Engineer: The site on this Mammaliicoccus phosphatase mixes greasy side chains with acids and bases, so a binder has to cover the former without stranding the latter. We start with a helical minibinder of 87 residues.

The target: MDKVERIIKTIKAEKNRTDKHFKGIEFNIRQNEVVMIFDYDETVNNVKQDPHYIKHNKDPEWLTLEELEKIQQALHEQNIHFIERRDEFM

The starting binder: NHMSPKEWAAKQKIILPIDDKIYKAMSDEQLDKLRYQSRLMITILFEMLKDKSLSKEERKNLHDDVNGYLSNIRVIVKVLEERAAQQ

In silico complex, binder last:
């Protein structure tokens, strides 16, 4: 399965989970790569009460700029929330 | 009784391996635990970043910490994928 297709399928599955509250995606955009982070509605209190709560969170993905464009287009089409952050100190 | 996010982060801080040989010597279980602790740290750090009173320097230091734990996860995932491909 193509990487972009796998990632889009994963994001759709996380949106539909009932055992965790998926909020959306954060893209940390750097000069020549992007870190994609799955954002969940988690607080420090939830983590303190059950440190294993985050065990099933999806790992970040590292993307090219071309992959970012394809994924963001799919997220727009699916009305999935995402934000972009650019590291000002890189 | 309740620790601040900063106090909690300090207690959960882990010494990240600095040499690829260290990661490659770790078992899958040890790698999964380190990956999990890195996600825990990132969660705590993002909570700390919600504090609007942080100075520009403090905010930068927190983002640098997040990037370190993200890089740790990246290395772990690469090692586990390489092991799976060799089976």
């Amino acid at each position: 399965m193509d990487k972009v297709e796998r990632i889009i399928k994963t994001i759709k599955a996380e949106k539909n989970r009932t055992d965790k509250h998926f909020k959306g995606i954060e893209f940390n955009i750097r000069q020549n790569e992007v870190v994609m982070i799955f954002d969940y509605d988690e607080t420090v209190n939830n983590v303190k009460q059950d440190p294993h709560y985050i065990k099933h969170n999806k790992d970040p993905e590292w993307l090219t700029l071309e992959e970012l464009e394809k994924i963001q287009q799919a997220l727009h089409e699916q009305n999935i929330h995402f934000i972009e952050r650019r590291d000002e100190f890189m | 009784n309740h620790m601040s996010p900063k106090e909690w982060a300090a207690k959960q801080k882990i010494i990240l391996p600095i040499d690829d040989k260290i990661y490659k010597a770790m078992s899958d279980e040890q790698l999964d635990k380190l990956r999990y602790q890195s996600r825990l740290m990132i969660t705590i750090l993002f909570e700390m970043l919600k504090d609007k009173s942080l100075s520009k320097e403090e905010r930068k230091n927190l983002h640098d910490d997040v990037n370190g734990y993200l890089s740790n996860i990246r290395v772990i995932v690469k090692v586990l994928e390489e092991r799976a491909a060799q089976q």

Analyst: All structures and binding effects here come from computation, and none is a measurement. The binder lays helix 3 against the target's V44, V47 and I54, and helix 4 across its V35, I37, P60 and W62. Mutations always refer to the binder.

Engineer: Take R35K with I73F. R35 forms a salt bridge with the target's D59, and I73 rests on its D59 and P60.

Analyst: The predicted effect is negative, so the start remains the running best. K35 keeps the bridge and F73 also reaches the target's W62, but the binder's L70 loses the target's P60. The ring may crowd its neighbour, though neither mutation is isolated.

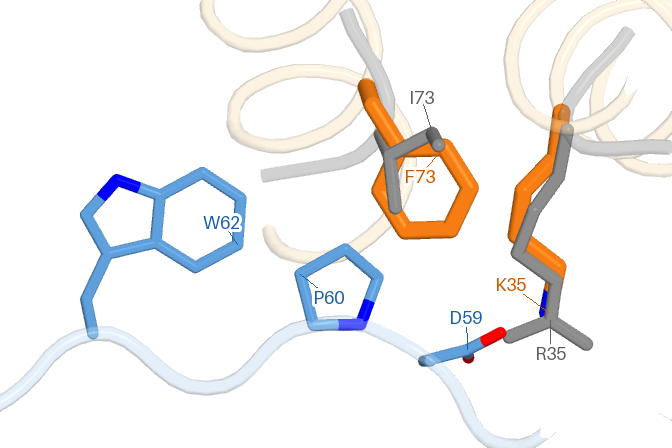
I73F and R35K near the target's D59, P60 and W62, with old side chains gray, new ones orange and target residues blue. In every panel, a dashed line is a polar contact in that particular model; only those that persist from model to model count as bonds in the text.

Engineer: What about L40I with R74W? L40 sits against the target's V47 and I54, while R74 pairs with its E33 and leans on its W62.

Analyst: The predicted effect is strongly negative. No reliable binding arrangement emerges, so contacts cannot say whether the altered branching at 40 or the bulky ring at 74 is responsible.

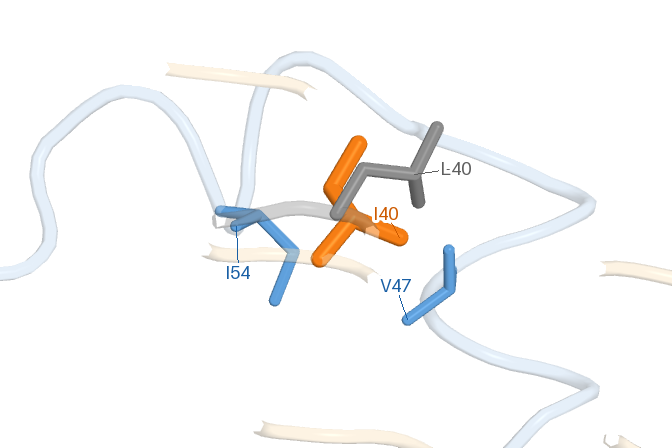
L40I beside the target's V47 and I54.

Engineer: And F46K with N67Y? F46 lies on the target's I37, and N67 hydrogen bonds to its R30.

Analyst: Here the predicted effect is positive, and both enter the running best. K46 forms a salt bridge with the target's E26. Y67 covers the target's R30, V35 and W62 and hydrogen bonds to its E33. Tyrosine plausibly suits this mixed patch by offering both a flat face and a hydroxyl, but the pair shares the credit.

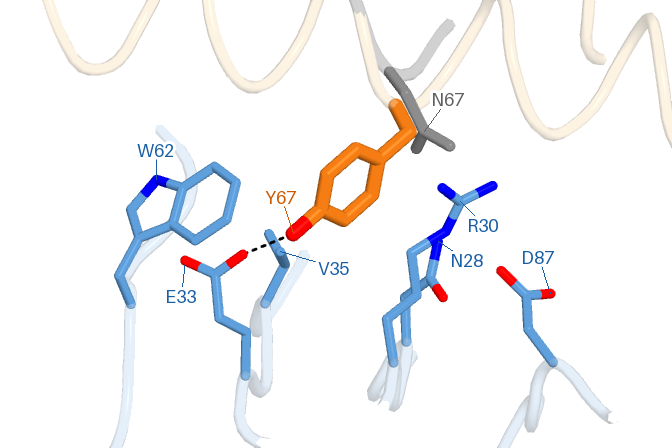
N67Y among the target's N28, R30, E33, V35, W62 and D87.

Engineer: Next is Y36E. The tyrosine touches the target's P51 and I54 and hydrogen bonds to the P51 backbone.

Analyst: The predicted effect is neutral, and the running best keeps Y36. E36 lies against the target's K55 instead, while the binder's R39 and L70 gain contacts. These gains may offset the lost ring.

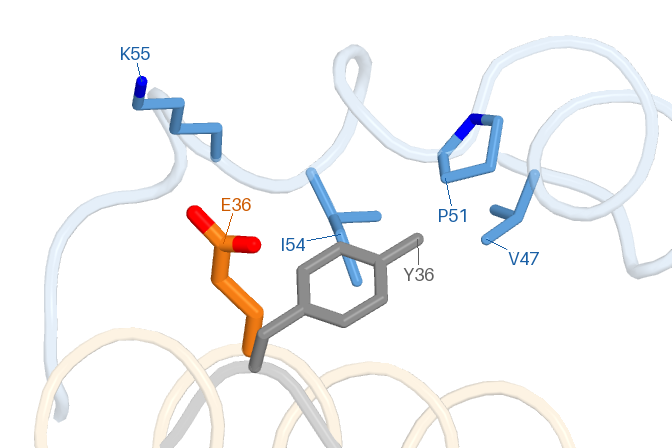
Y36E with the target's V47, P51, I54 and K55.

Engineer: How does L70D fare? The leucine nestles against the target's I37 and P60.

Analyst: Its predicted effect is negative, and large. The complex cannot be modelled with confidence. Aspartate probably sheds water at a high cost on this nonpolar patch, while filling less space than leucine.

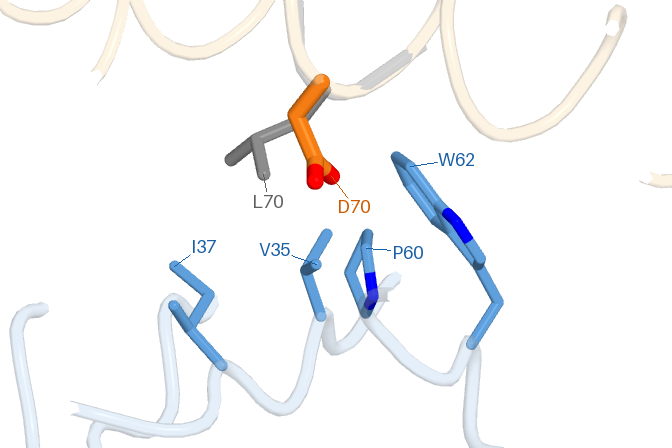
L70D laid onto the earlier design's pose, with the target's V35, I37, P60 and W62.

Engineer: Then K60R. In the running best, K60 has no consistent partner on the target.

Analyst: This is predicted to be neutral and is not carried forward. R60 only grazes the target's F89, so one long cation seems as good as another at this edge.

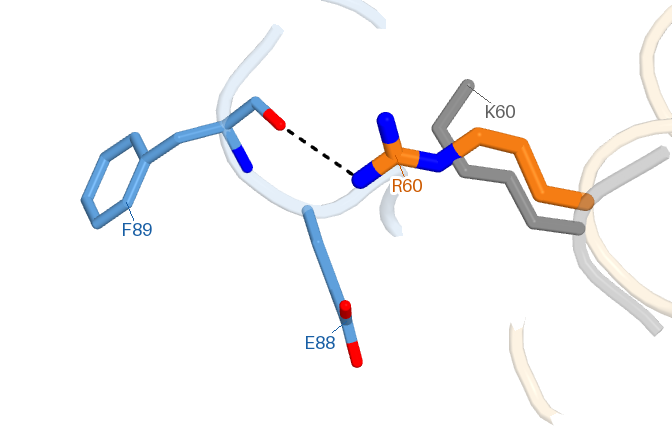
K60R near the target's E88 and F89.

Engineer: Now R39W, T43V, E47I and H63T together. R39 bridges to the target's D59 and hydrogen bonds to its backbone at I54, K55 and N57. The binder's T43 brushes the target's E42 to V44, V47 and I54. E47 touches the target's V44 and H63 its R85, each with a hydrogen bond.

Analyst: The combined predicted effect is negative. W39 lies on the target's I37, N57 and P60, V43 on its E42, and I47 on its V44, while T63 has no lasting partner. Trading so many polar bonds for packing is a likely cost, though no single mutation can be blamed.

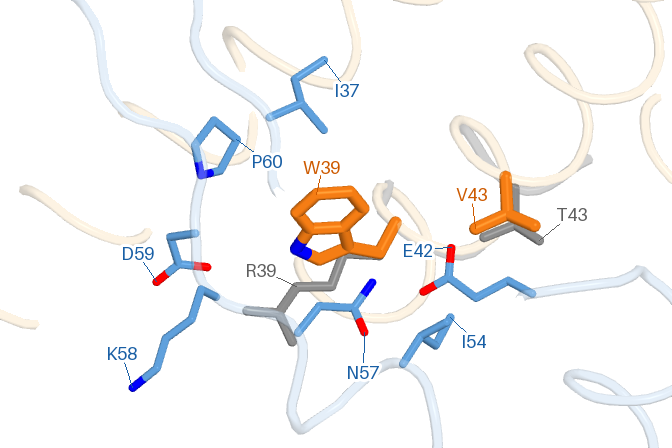
R39W and T43V with the target's I37, E42, I54, N57, K58, D59 and P60.

Engineer: Consider R35Q, E47S, I73V and V77A. R35, I73 and V77 all meet the target's D59, I73 also meets its P60, and E47 holds its V44.

Analyst: A large negative effect is predicted, with no trustworthy placement of the binder. Every side chain shrinks and the charge opposite the target's D59 disappears, so several supports may weaken at once.

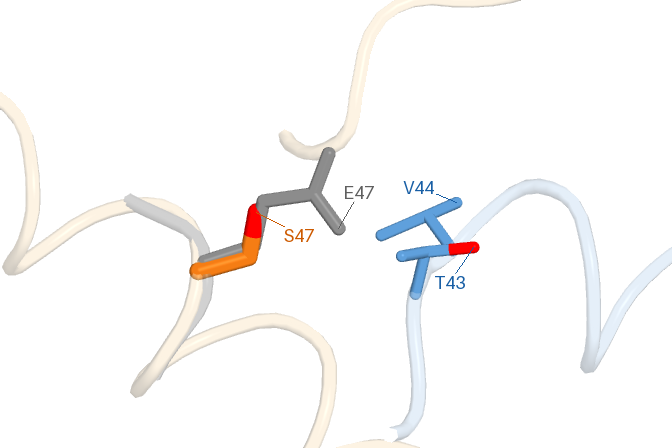
E47S beside the target's T43 and V44.

Engineer: What happens with R74P alone, replacing the arginine that engages the target's E33 and W62?

Analyst: The predicted effect is sharply negative. P74 touches the target's P60, E61 and W62, but the salt bridge goes, and the binder's I44 and E47 lose the target's V44. Proline lacks the backbone NH that a helix uses, so it may distort helix 4 and shift the whole fit.

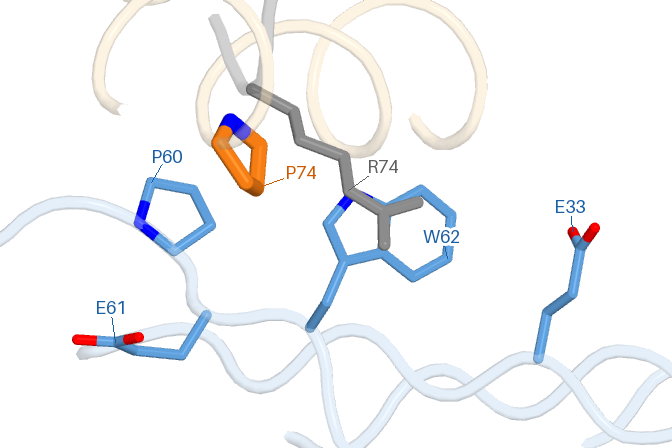
R74P with the target's E33, P60, E61 and W62.

Engineer: Suppose we take Y67R with R74L. Y67 covers the target's R30, V35 and W62, and both old residues bond to its E33.

Analyst: That comes out neutral in the prediction, leaving the running best unchanged. R67 takes over the salt bridge to the target's E33 and hydrogen bonds to its N28, though close to the like charge of its R30. L74 covers the target's V35, P60, E61 and W62. The positions appear to swap jobs, so R74 is replaceable in this setting.

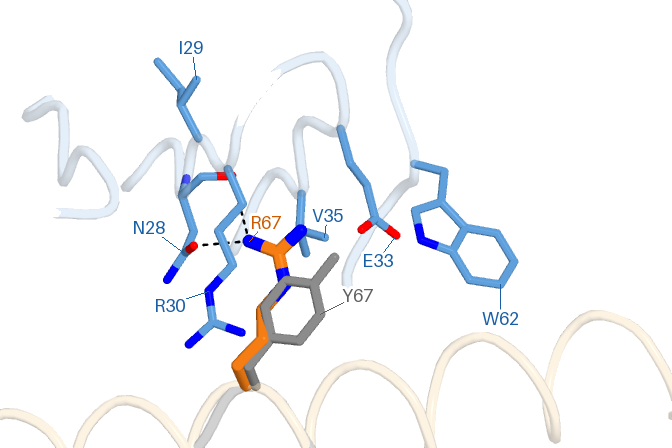
Y67R among the target's N28, I29, R30, E33, V35 and W62.

Engineer: And K46N with D64I? K46 pairs with the target's E26, and D64 with its R30.

Analyst: For this pair the predicted effect is negative. Neither new side chain finds a stable partner. The lost charge pairing is the likely reason, though the cost cannot be divided between them.

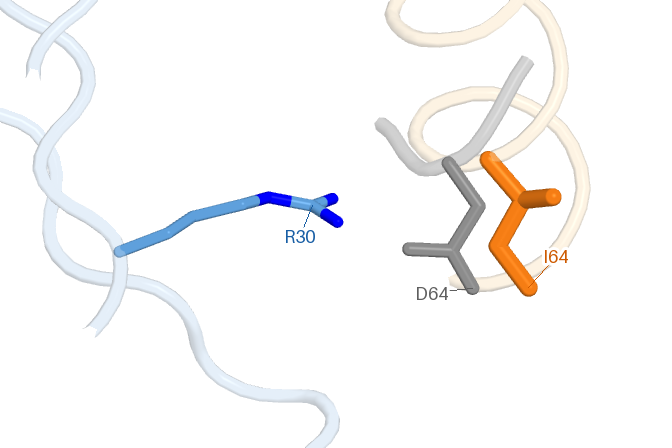
D64I opposite the target's R30.

Engineer: Over in helix 1 there is P5S. The proline makes no persistent target contact in the running best.

Analyst: The predicted effect is positive, and S5 joins the running best. It just skims the target's V44, N45 and K48, and the binder's R39 gains contact with the target's N57. Such light contacts hardly explain the gain. Serine may let the start of the helix settle differently.

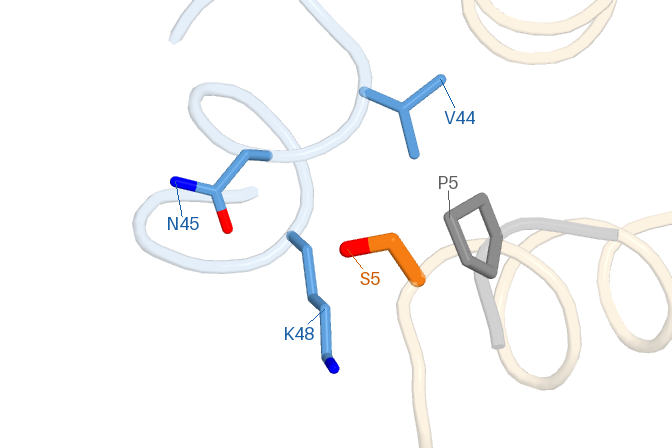
P5S near the target's V44, N45 and K48, with the old binder laid onto the new pose.

Engineer: What of E47Y with V77F? E47 lies on the target's V44 and bonds to its backbone, and V77 touches its D59.

Analyst: Together they have a negative predicted effect. Y47 spans the target's T43 and V44, and F77 adds its W62. However, the binder's Y36 stops packing against the target's P51, and I73 leaves the target's D59. The rings may be displacing useful contacts.

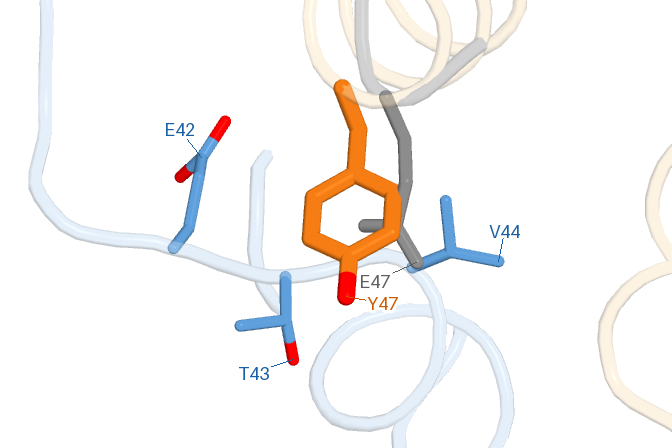
E47Y beside the target's E42, T43 and V44.

Engineer: Take R74I with V77K, again changing the partners of the target's E33, W62 and D59.

Analyst: The effect is predicted to be negative. I74 covers the target's V35, P60, E61 and W62. K77 pairs with the target's E61 but approaches its positive R6. Unlike the design with R67, this one supplies no replacement bridge to the target's E33, which may matter.

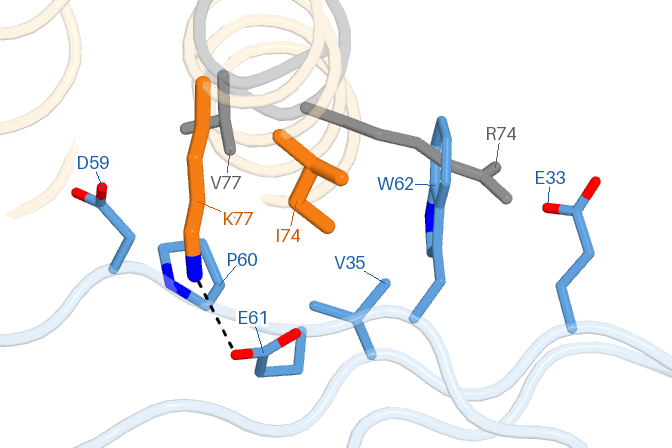
R74I and V77K with the target's E33, V35, D59, P60, E61 and W62.

Engineer: Now L40A, L70E, I73V and R74I. On the target, L40 covers V47 and I54, L70 covers I37 and P60, I73 meets D59 and P60, and R74 holds E33 and W62.

Analyst: The predicted effect is heavily negative. A40 reaches only the target's P51, V73 keeps the old partners, and I74 packs without a salt bridge. E70 hydrogen bonds to the target's N28 but puts an acid against its V35 and I37, near its acidic E26. That echoes L70D, although the other mutations may contribute.

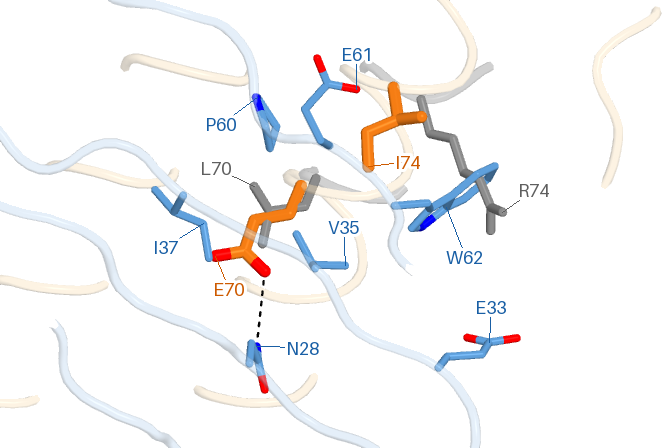
L70E and R74I among the target's N28, E33, V35, I37, P60, E61 and W62.

Engineer: How about T43F? The binder's threonine hydrogen bonds to the target's E42.

Analyst: A negative effect is predicted. F43 touches the target's E42, T43, V44 and V47, but the hydrogen bond is gone, and the binder's L40, I44 and E47 all lose contacts. The ring probably acts as a wedge where a small side chain fits.

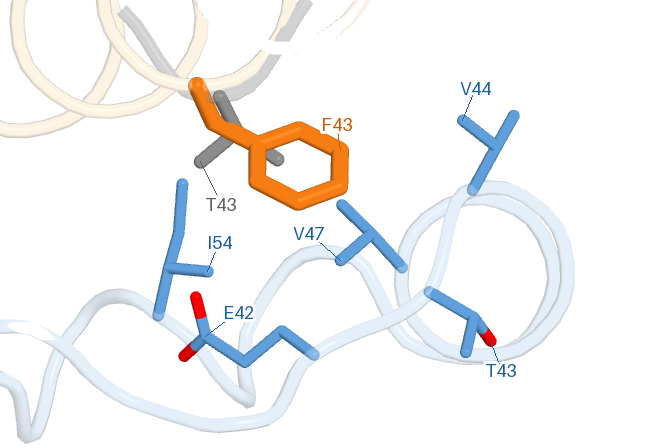
T43F with the target's E42, T43, V44, V47 and I54.

Engineer: Then W8Y, Y36E, R39H and E47L. On the target, W8 covers V44, V47 and K48, and Y36 meets P51 and I54. R39 holds the target's D59 and nearby backbone, and E47 its V44.

Analyst: The predicted effect is positive, and all four pass into the running best. Y8 rests on the target's K48 and E36 on its K55. H39 touches the target's N57 and hydrogen bonds to its D59, keeping a polar link that W39 lacked. L47 covers the target's T43 and V44, a plausible home for leucine, while the binder's K46 gains a bridge to the target's D39. Y36E alone was neutral earlier, and the others are not isolated.

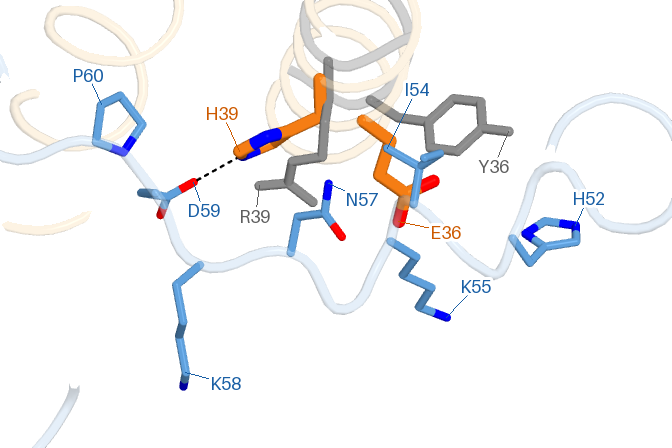
R39H and Y36E with the target's H52, I54, K55, N57, K58, D59 and P60.

Engineer: Which design is best overall, and what does this target want?

Analyst: That last one, carrying P5S, W8Y, Y36E, R39H, F46K, E47L and N67Y. Its predicted gain over the start is large, and its interface is modelled with confidence.

Its sequence: NHMSSKEYAAKQKIILPIDDKIYKAMSDEQLDKLREQSHLMITILKLMLKDKSLSKEERKNLHDDVYGYLSNIRVIVKVLEERAAQQ

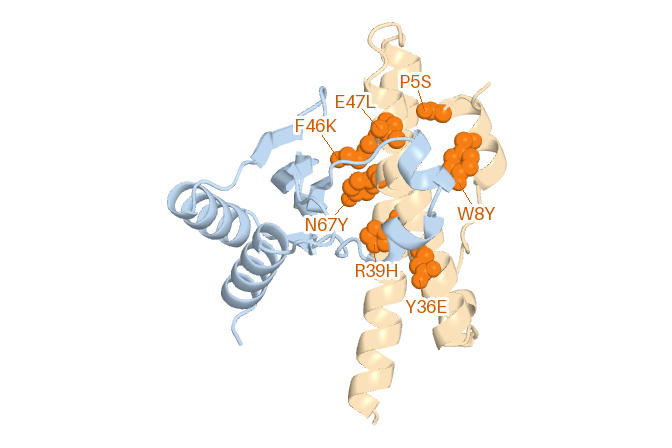
The whole final complex, with the target pale blue, the binder pale orange and side chains that differ from the start as orange spheres.

Analyst: The predictions favor moderately sized nonpolar side chains at the centre: L70 on the target's V35, I37 and P60, I73 beside it, L40 on the target's V47 and I54, and L47 on its V44. Position 43 suits a small residue that can bond to the target's E42, and 67 a tyrosine against its R30.

Around these, they favor matched polar partners: R35 and H39 for the target's D59, K46 for its E26 and D39, H63 for its R85, D64 for its R30, and an arginine at 74 or 67 for its E33. Positions 36 and 60 look tolerant, and serine is preferred to proline at 5. They disfavor an acid at 70, proline at 74 and phenylalanine at 43. On evidence from combined mutations only, they also disfavor rings at 47, 73 and 77, and dropping salt bridges without a polar replacement.